Biochemist: The target is a PqqD family protein from a Methanophagales archaeon. The site mixes nonpolar side chains with charged and amide groups across helices and strands. How does a nanobody cover the greasy parts without burying polar groups unpartnered?

The target sequence: MAEVINKKGELAKNQDGTVVLVNEKEQAFQADEPIIAIWQMCDGTRTKEDISTIVIEQTSMTTEDAEKLVSDIIGKLKEVELVT

The starting nanobody: QVQLQESGGGLVQAGGSLRLSCATSTHLSRGYSMAWFRQAPGKEREFVAVLLFAFGLTDYANSVKNRFTISRDNAKNTVYLQMNSLKPEDTAVYYCAAGRVMYLAILEEEYDNWGQGTQVTVSS

The predicted pose of the binder on its target:
Amino acid sequence: MAEVINKKGELAKNQDGTVVLVNEKEQAFQADEPIIAIWQMCDGTRTKEDISTIVIEQTSMTTEDAEKLVSDIIGKLKEVELVT
Amino acid sequence: QVQLQESGGGLVQAGGSLRLSCATSTHLSRGYSMAWFRQAPGKEREFVAVLLFAFGLTDYANSVKNRFTISRDNAKNTVYLQMNSLKPEDTAVYYCAAGRVMYLAILEEEYDNWGQGTQVTVSS
Repeated sequence: MAEVINKKGELAKNQDGTVVLVNEKEQAFQADEPIIAIWQMCDGTRTKEDISTIVIEQTSMTTEDAEKLVSDIIGKLKEVELVT
Repeated sequence: QVQLQESGGGLVQAGGSLRLSCATSTHLSRGYSMAWFRQAPGKEREFVAVLLFAFGLTDYANSVKNRFTISRDNAKNTVYLQMNSLKPEDTAVYYCAAGRVMYLAILEEEYDNWGQGTQVTVSS
């Protein structure tokens, strides 16, 4: 059974202009643009598979590479409480 | 160096609709986001809507959700803002902006190309 993914936290900017994701515990994590984009896709309507499909359609990545990238990013986001 | 030109502003009655256009001087690649901001008299400029060219993602300010839609026509190098169910509170100068970012950028500082703005006036 595939579960939809809900992002938590907020996108913010540090005083030095660096873009960060801030979880609900006010911990800030610097993230590359692909991580930010995948986090923003987690809007409560998409599963990992749905997100992987977007990556496959919008890049030249193979299905295997896209699925691994998305799974790795979601896993890291879960570890830092930026998704449920 | 990309030039942005807004059009489609004007006077409209509350409850009405208006479509703004933002034409770009050149085709913008997948590495861009484009957004609409607005500024009412005496207020700070605020985010309205953003379209991420990669992935086709959009986001909206809460005050305009379900009433406004941002979209793109690649063939015409144009981004649109469809504004429905307009309220007097929507009265503002509307600016389009473009930035080389590959996420939904909602902060003004992320945009380095701006149009000159088009006035939208919603009468009660």

Structural biologist: We can compare variants, starting from a nanobody that has no reliably predicted binding position. All structures and outcomes here are computed, with no experiment behind them. Numbering runs sequentially along each chain rather than by an antibody scheme.

Biochemist: Does F55Y, in CDR2, reduce the binder's affinity for the target?

Structural biologist: No, it raises the predicted affinity and becomes the running best. The binder now adopts a defined pose, with Y55 against target helix residues A37, M41, I54 and Q58. Tyrosine keeps the ring and adds a hydroxyl, which may suit a nonpolar patch with a polar rim.

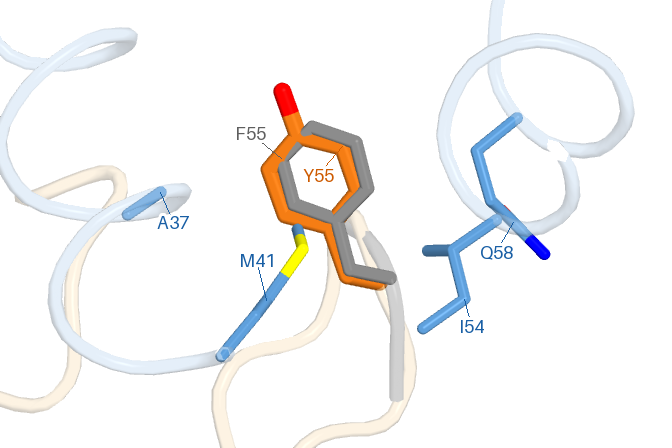
F55Y beside target A37, M41, I54 and Q58, with the old side chain gray, the new one orange and target residues blue. Throughout, dashed lines are the polar contacts of just the one model drawn; only those that persist from model to model count as bonds in the text.

Biochemist: Does L52A, also in CDR2, undermine what the running best does well?

Structural biologist: No, it is predicted to build on it, and we carry it forward. Neither residue keeps a contact with the target. Elsewhere, binder M102 gains packing against target P34, while binder E110 loses its packing against target K13. The smaller side chain may help indirectly by letting the loops settle differently.

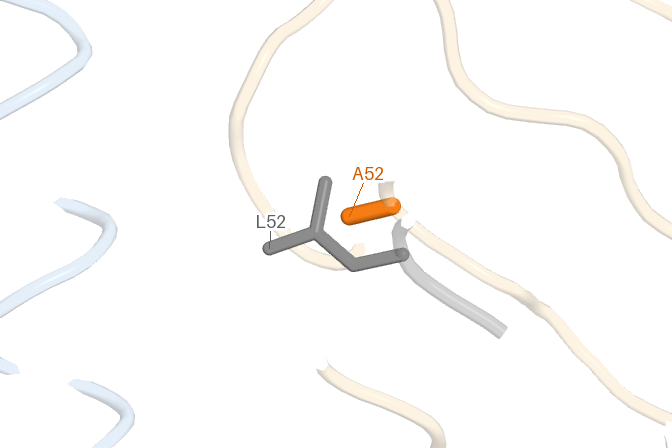
L52A, with no target residue near enough to draw.

Biochemist: How does R30H, in CDR1, compare with the running best?

Structural biologist: It probably underperforms. Arginine hydrogen-bonds to the backbone of target Q58, whereas histidine makes no lasting contact, presumably because it is too short to reach. R30 stays.

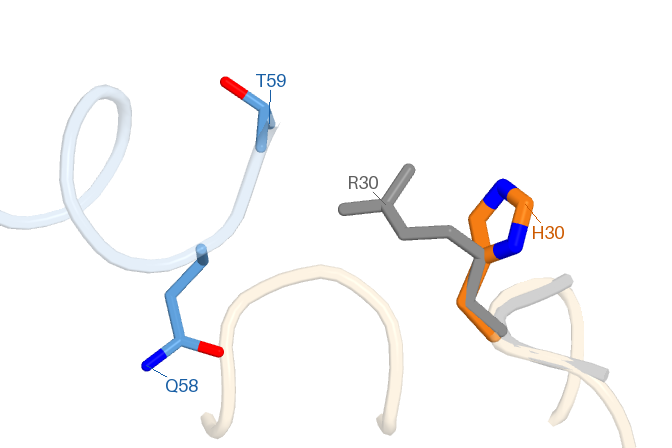
R30H near target Q58 and T59.

Biochemist: Should I expect L104F, in CDR3, to boost binding?

Structural biologist: No, expect a steep decline. L104 lies against target Q40 and hydrogen-bonds to it through its own backbone. With phenylalanine, the binder cannot be placed reliably. The larger, rigid ring may prevent the close approach that this bond needs.

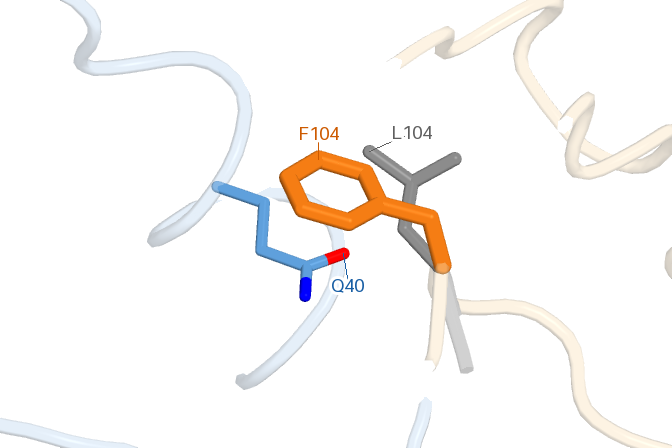
L104F beside target Q40.

Biochemist: Weaker or stronger with E110W, in CDR3?

Structural biologist: Weaker, as modelled. Glutamate only grazes target K13, while tryptophan rests against target K13 and V19. However, binder M102 loses its backbone hydrogen bond to target E33 and its contact with target P34, and binder Y103 leaves target V19. The bulky indole seems to gain its contacts at the expense of the rest of the loop.

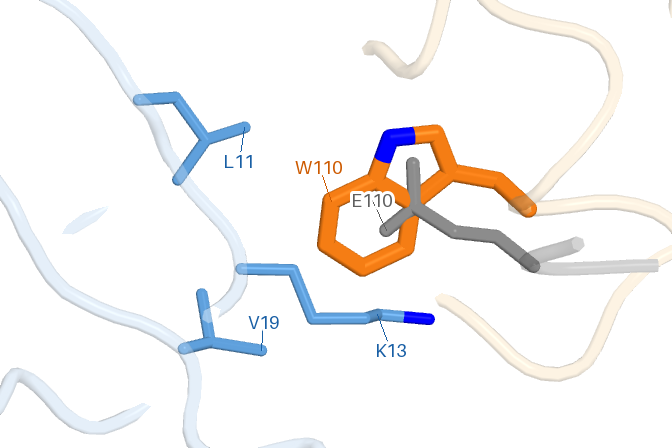
E110W with target L11, K13 and V19.

Biochemist: Does M102R, in the same loop, reduce affinity?

Structural biologist: Yes, predicted affinity falls sharply. Methionine lies against target E33 and P34, with its backbone bonded to E33. Arginine keeps only the E33 packing and forms no salt bridge, despite the opposite charges. Binder R30 gains a hydrogen bond to target Q58 and binder E110 leans on target K13, but these apparently cannot replace methionine's fit.

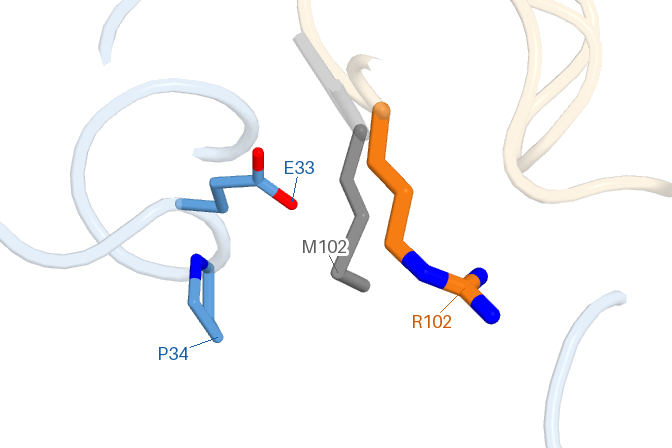
M102R beside target E33 and P34.

Biochemist: Does V101F, next door in CDR3, undermine the running best?

Structural biologist: No, the prediction improves, making this the running best. Both side chains merely brush target E33, but binder E110 gains a salt bridge with target K13. The ring may help by shaping the loop, since it adds no contact of its own.

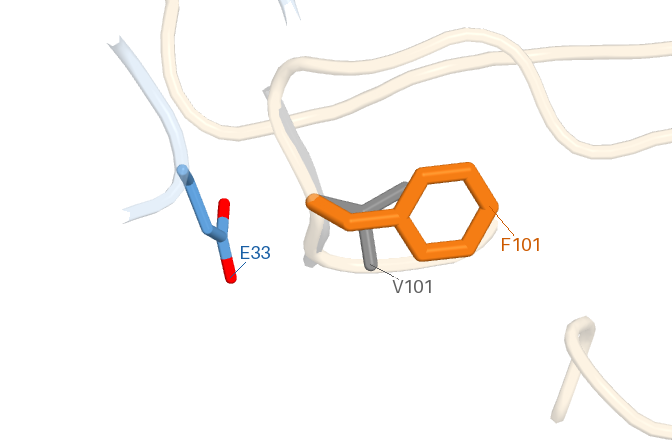
V101F near target E33.

Biochemist: How would you evaluate F101A against that?

Structural biologist: It probably does worse, so F101 stays. Alanine also just brushes target E33. Binder Y103 gains contact with target A37, but the salt bridge to target K13 disappears, as does binder M102's contact with target P34. That fits the idea that bulk at 101 supports the loop.

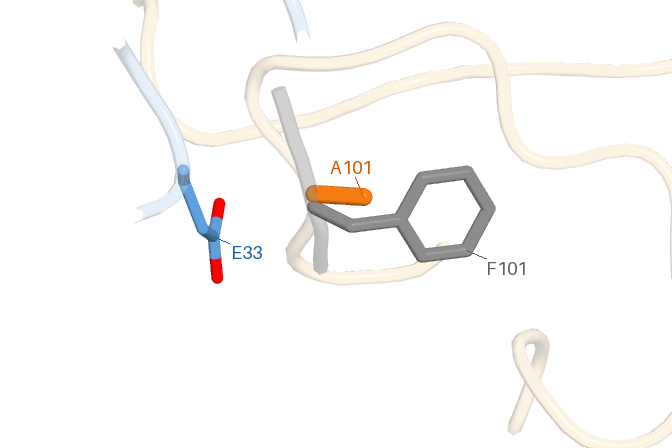
F101A near target E33.

Biochemist: Should I expect a boost from E110Y?

Structural biologist: Yes, a boost is predicted, and it joins the running best. Tyrosine trades the salt bridge for packing against target strand residues L11 and K13, and the backbone of binder E109 gains a hydrogen bond to that lysine. Much of a lysine side chain is hydrocarbon, so a ring can lie along it. Tyrosine seems to fit without the disruption that tryptophan causes in the earlier background.

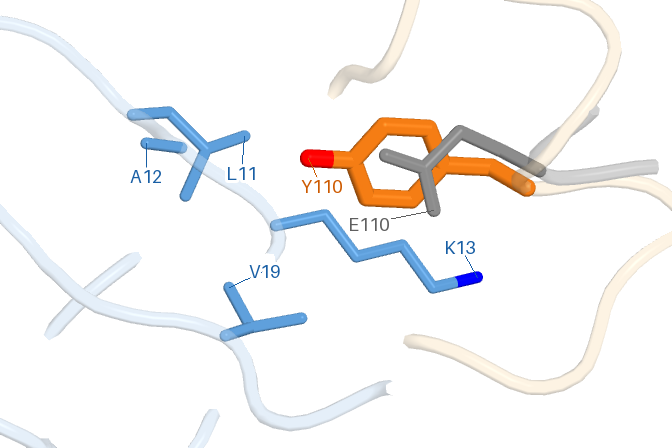
E110Y with target L11, A12, K13 and V19.

Biochemist: Is the binder weaker or stronger with R30F?

Structural biologist: Much weaker, by prediction. The hydrogen bond to the backbone of target Q58 goes, and phenylalanine finds no stable contact instead. Together with histidine, this suggests that the position needs a long, flexible hydrogen-bond donor.

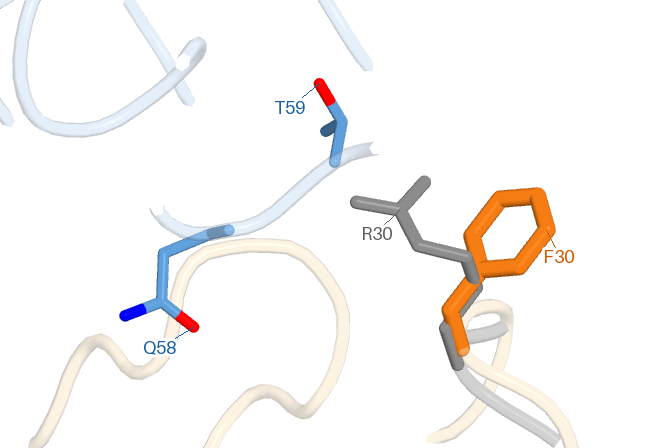
R30F near target Q58 and T59.

Biochemist: Does Y103E, in CDR3, lower affinity?

Structural biologist: Yes, computed affinity drops greatly. Y103 spans target L11 and V19 on the strands and target E33 and I36 on a helix. With glutamate, no dependable pose emerges. It likely removes a central nonpolar surface while bringing a negative charge close to the target's own glutamate.

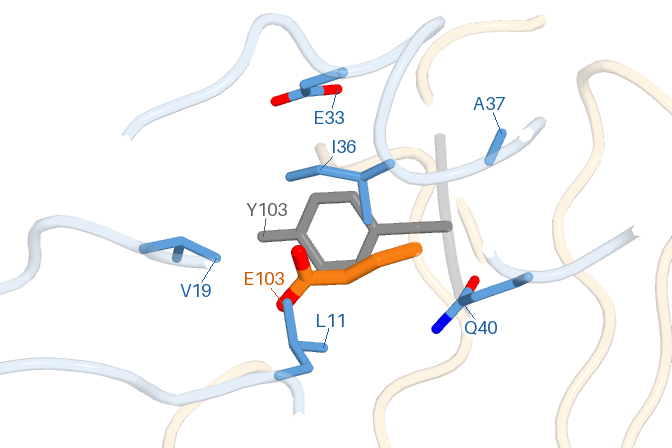
Y103E laid onto the earlier design's pose, with target L11, V19, E33, I36, A37 and Q40.

Biochemist: Does M102Y undermine what the running best has?

Structural biologist: Yes, severely, in the prediction. Tyrosine still touches target E33, but bonds to that residue's backbone, where methionine bonds through its own, and it swaps target P34 for I36. Binder R30 leaves the backbone of target Q58 for a salt bridge with target E33, which also gains contact with binder Y55 and loses it with binder Y103. Binder E109 loses its bond to target K13. The ring appears to shift the whole interface.

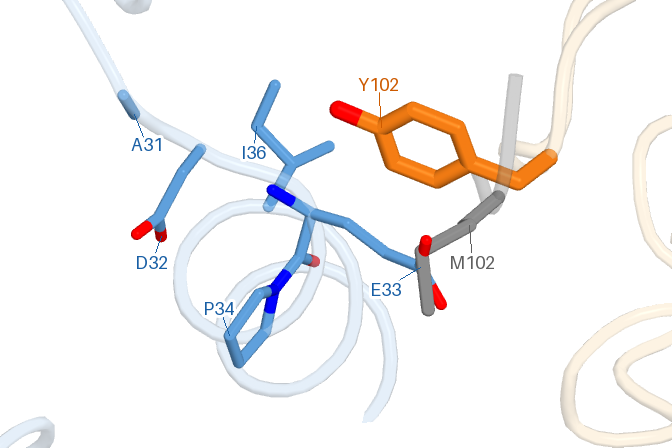
M102Y with target A31, D32, E33, P34 and I36.

Biochemist: How does Y103R measure up to the running best?

Structural biologist: It probably falls far short. Arginine still meets target L11, V19 and I36, and makes both a salt bridge and a backbone hydrogen bond with target E33. Binder Y55 gains target T59, while binder E109 loses its bond to target K13. These contacts hardly explain so large a drop. Perhaps burying a charge in place of a ring costs more than the salt bridge repays.

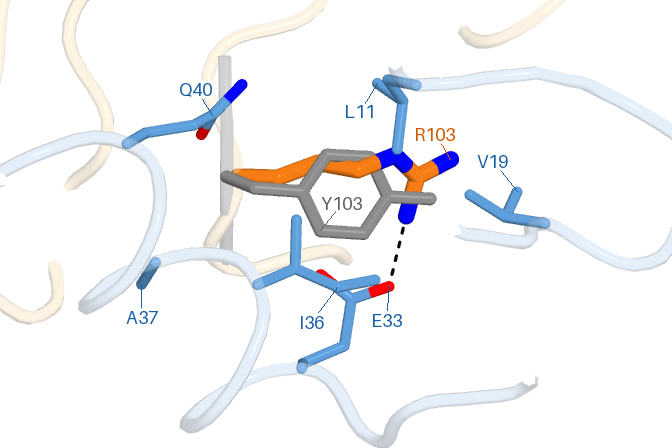
Y103R with target L11, V19, E33, I36, A37 and Q40.

Biochemist: Should Y110F boost binding?

Structural biologist: No, expect a decline. Phenylalanine stays against target K13 but loses target L11. The hydroxyl may help orient the ring, although it shows no hydrogen bond to the target.

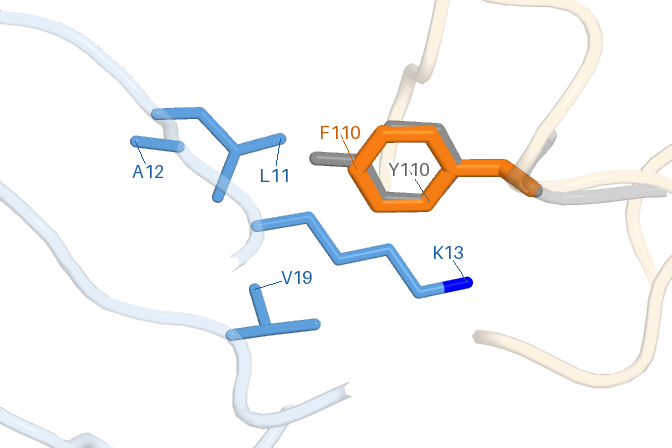
Y110F with target L11, A12, K13 and V19.

Biochemist: Weaker or stronger with E109S, in CDR3?

Structural biologist: Neither, as predicted, so the running best keeps E109. Serine loses the packing against target K13 but preserves the hydrogen bond to it. That bond comes from the binder's backbone, which may explain why the side chain matters little.

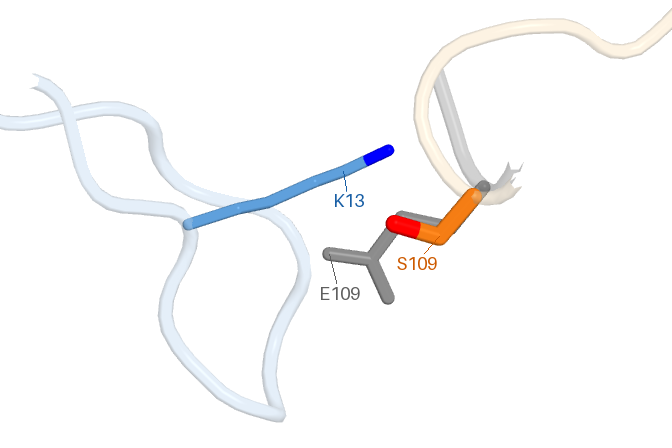
E109S beside target K13.

Biochemist: Does A54H, in CDR2, reduce affinity?

Structural biologist: Yes, it reduces the modelled affinity. Both residues only skim target Q58, so the contacts leave the loss unexplained.

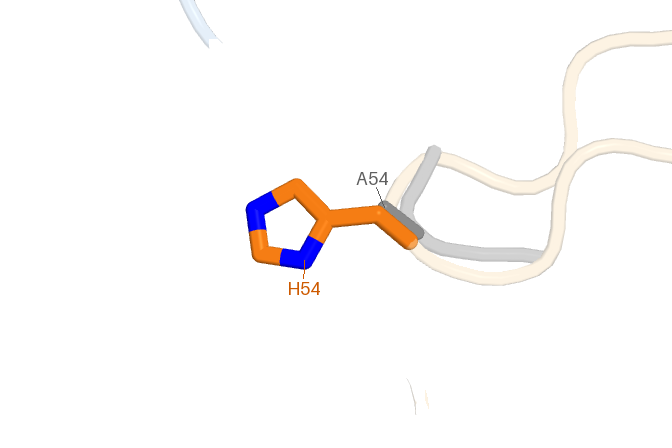
A54H, with no target residue near enough to draw.

Biochemist: Does Y55N undermine the running best?

Structural biologist: Yes, it is predicted to undermine it badly. In the running best, Y55 covers target A37 and M41, and with asparagine the binder has no convincing pose. A small polar amide is presumably a poor cover for that nonpolar patch.

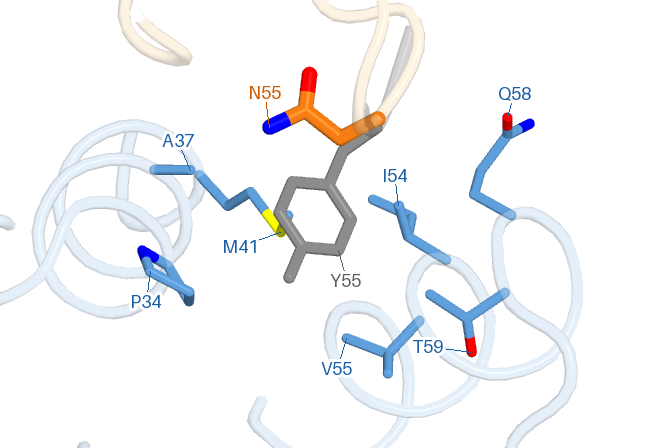
Binder Y55N laid onto the earlier design's pose, with target P34, A37, M41, I54, V55, Q58 and T59.

Biochemist: How do you rate Y55V against the running best?

Structural biologist: It probably underperforms by a wide margin. Valine touches target M41 and Q58 but gives up target A37, while binder R30 gains a hydrogen bond to target Q58. Nonpolar character alone seems insufficient. Across the variants here, the ring and its hydroxyl both appear to matter.

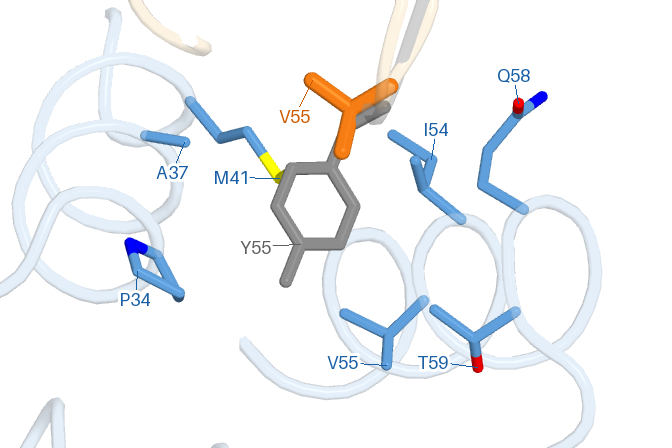
Binder Y55V with target P34, A37, M41, I54, V55, Q58 and T59.

Biochemist: Which design comes out best overall?

Structural biologist: The one carrying F55Y, L52A, V101F and E110Y. It ranks far above the start, and its interface is predicted with confidence.

Its sequence: QVQLQESGGGLVQAGGSLRLSCATSTHLSRGYSMAWFRQAPGKEREFVAVLAFAYGLTDYANSVKNRFTISRDNAKNTVYLQMNSLKPEDTAVYYCAAGRFMYLAILEEYYDNWGQGTQVTVSS

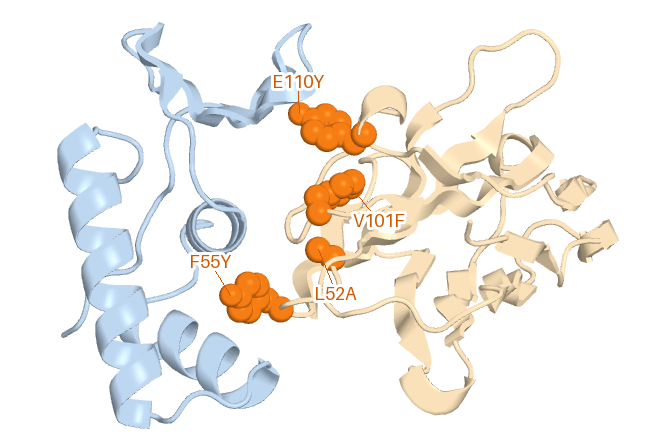
The final complex, with the target pale blue, the binder pale orange and side chains that differ from the start as orange spheres.

Biochemist: So what does this target want from a binder?

Structural biologist: The predictions favor tyrosines over the nonpolar patches. Binder Y55, alongside L57, covers target A37 and M41. Binder Y103 spans strand and helix, and binder Y110 lies against target L11 and K13. They also favor flexible methionine at binder position 102 and leucine at 104, whose backbones bond to target E33 and Q40, and arginine at 30 to reach the backbone of target Q58. Binder position 109 bonds through its backbone and accepts glutamate or serine. In apparent supporting roles, the binder does better with alanine at 52 and 54 and phenylalanine at 101.

They disfavor rings at binder positions 30, 102 and 104, tryptophan at 110, and smaller replacements for Y55. They also disfavor arginine at 102 and either charge at 103, however inviting target E33 looks as a salt-bridge partner. Here, well-fitted packing and preserved backbone hydrogen bonds appear to count for more than added charge pairs.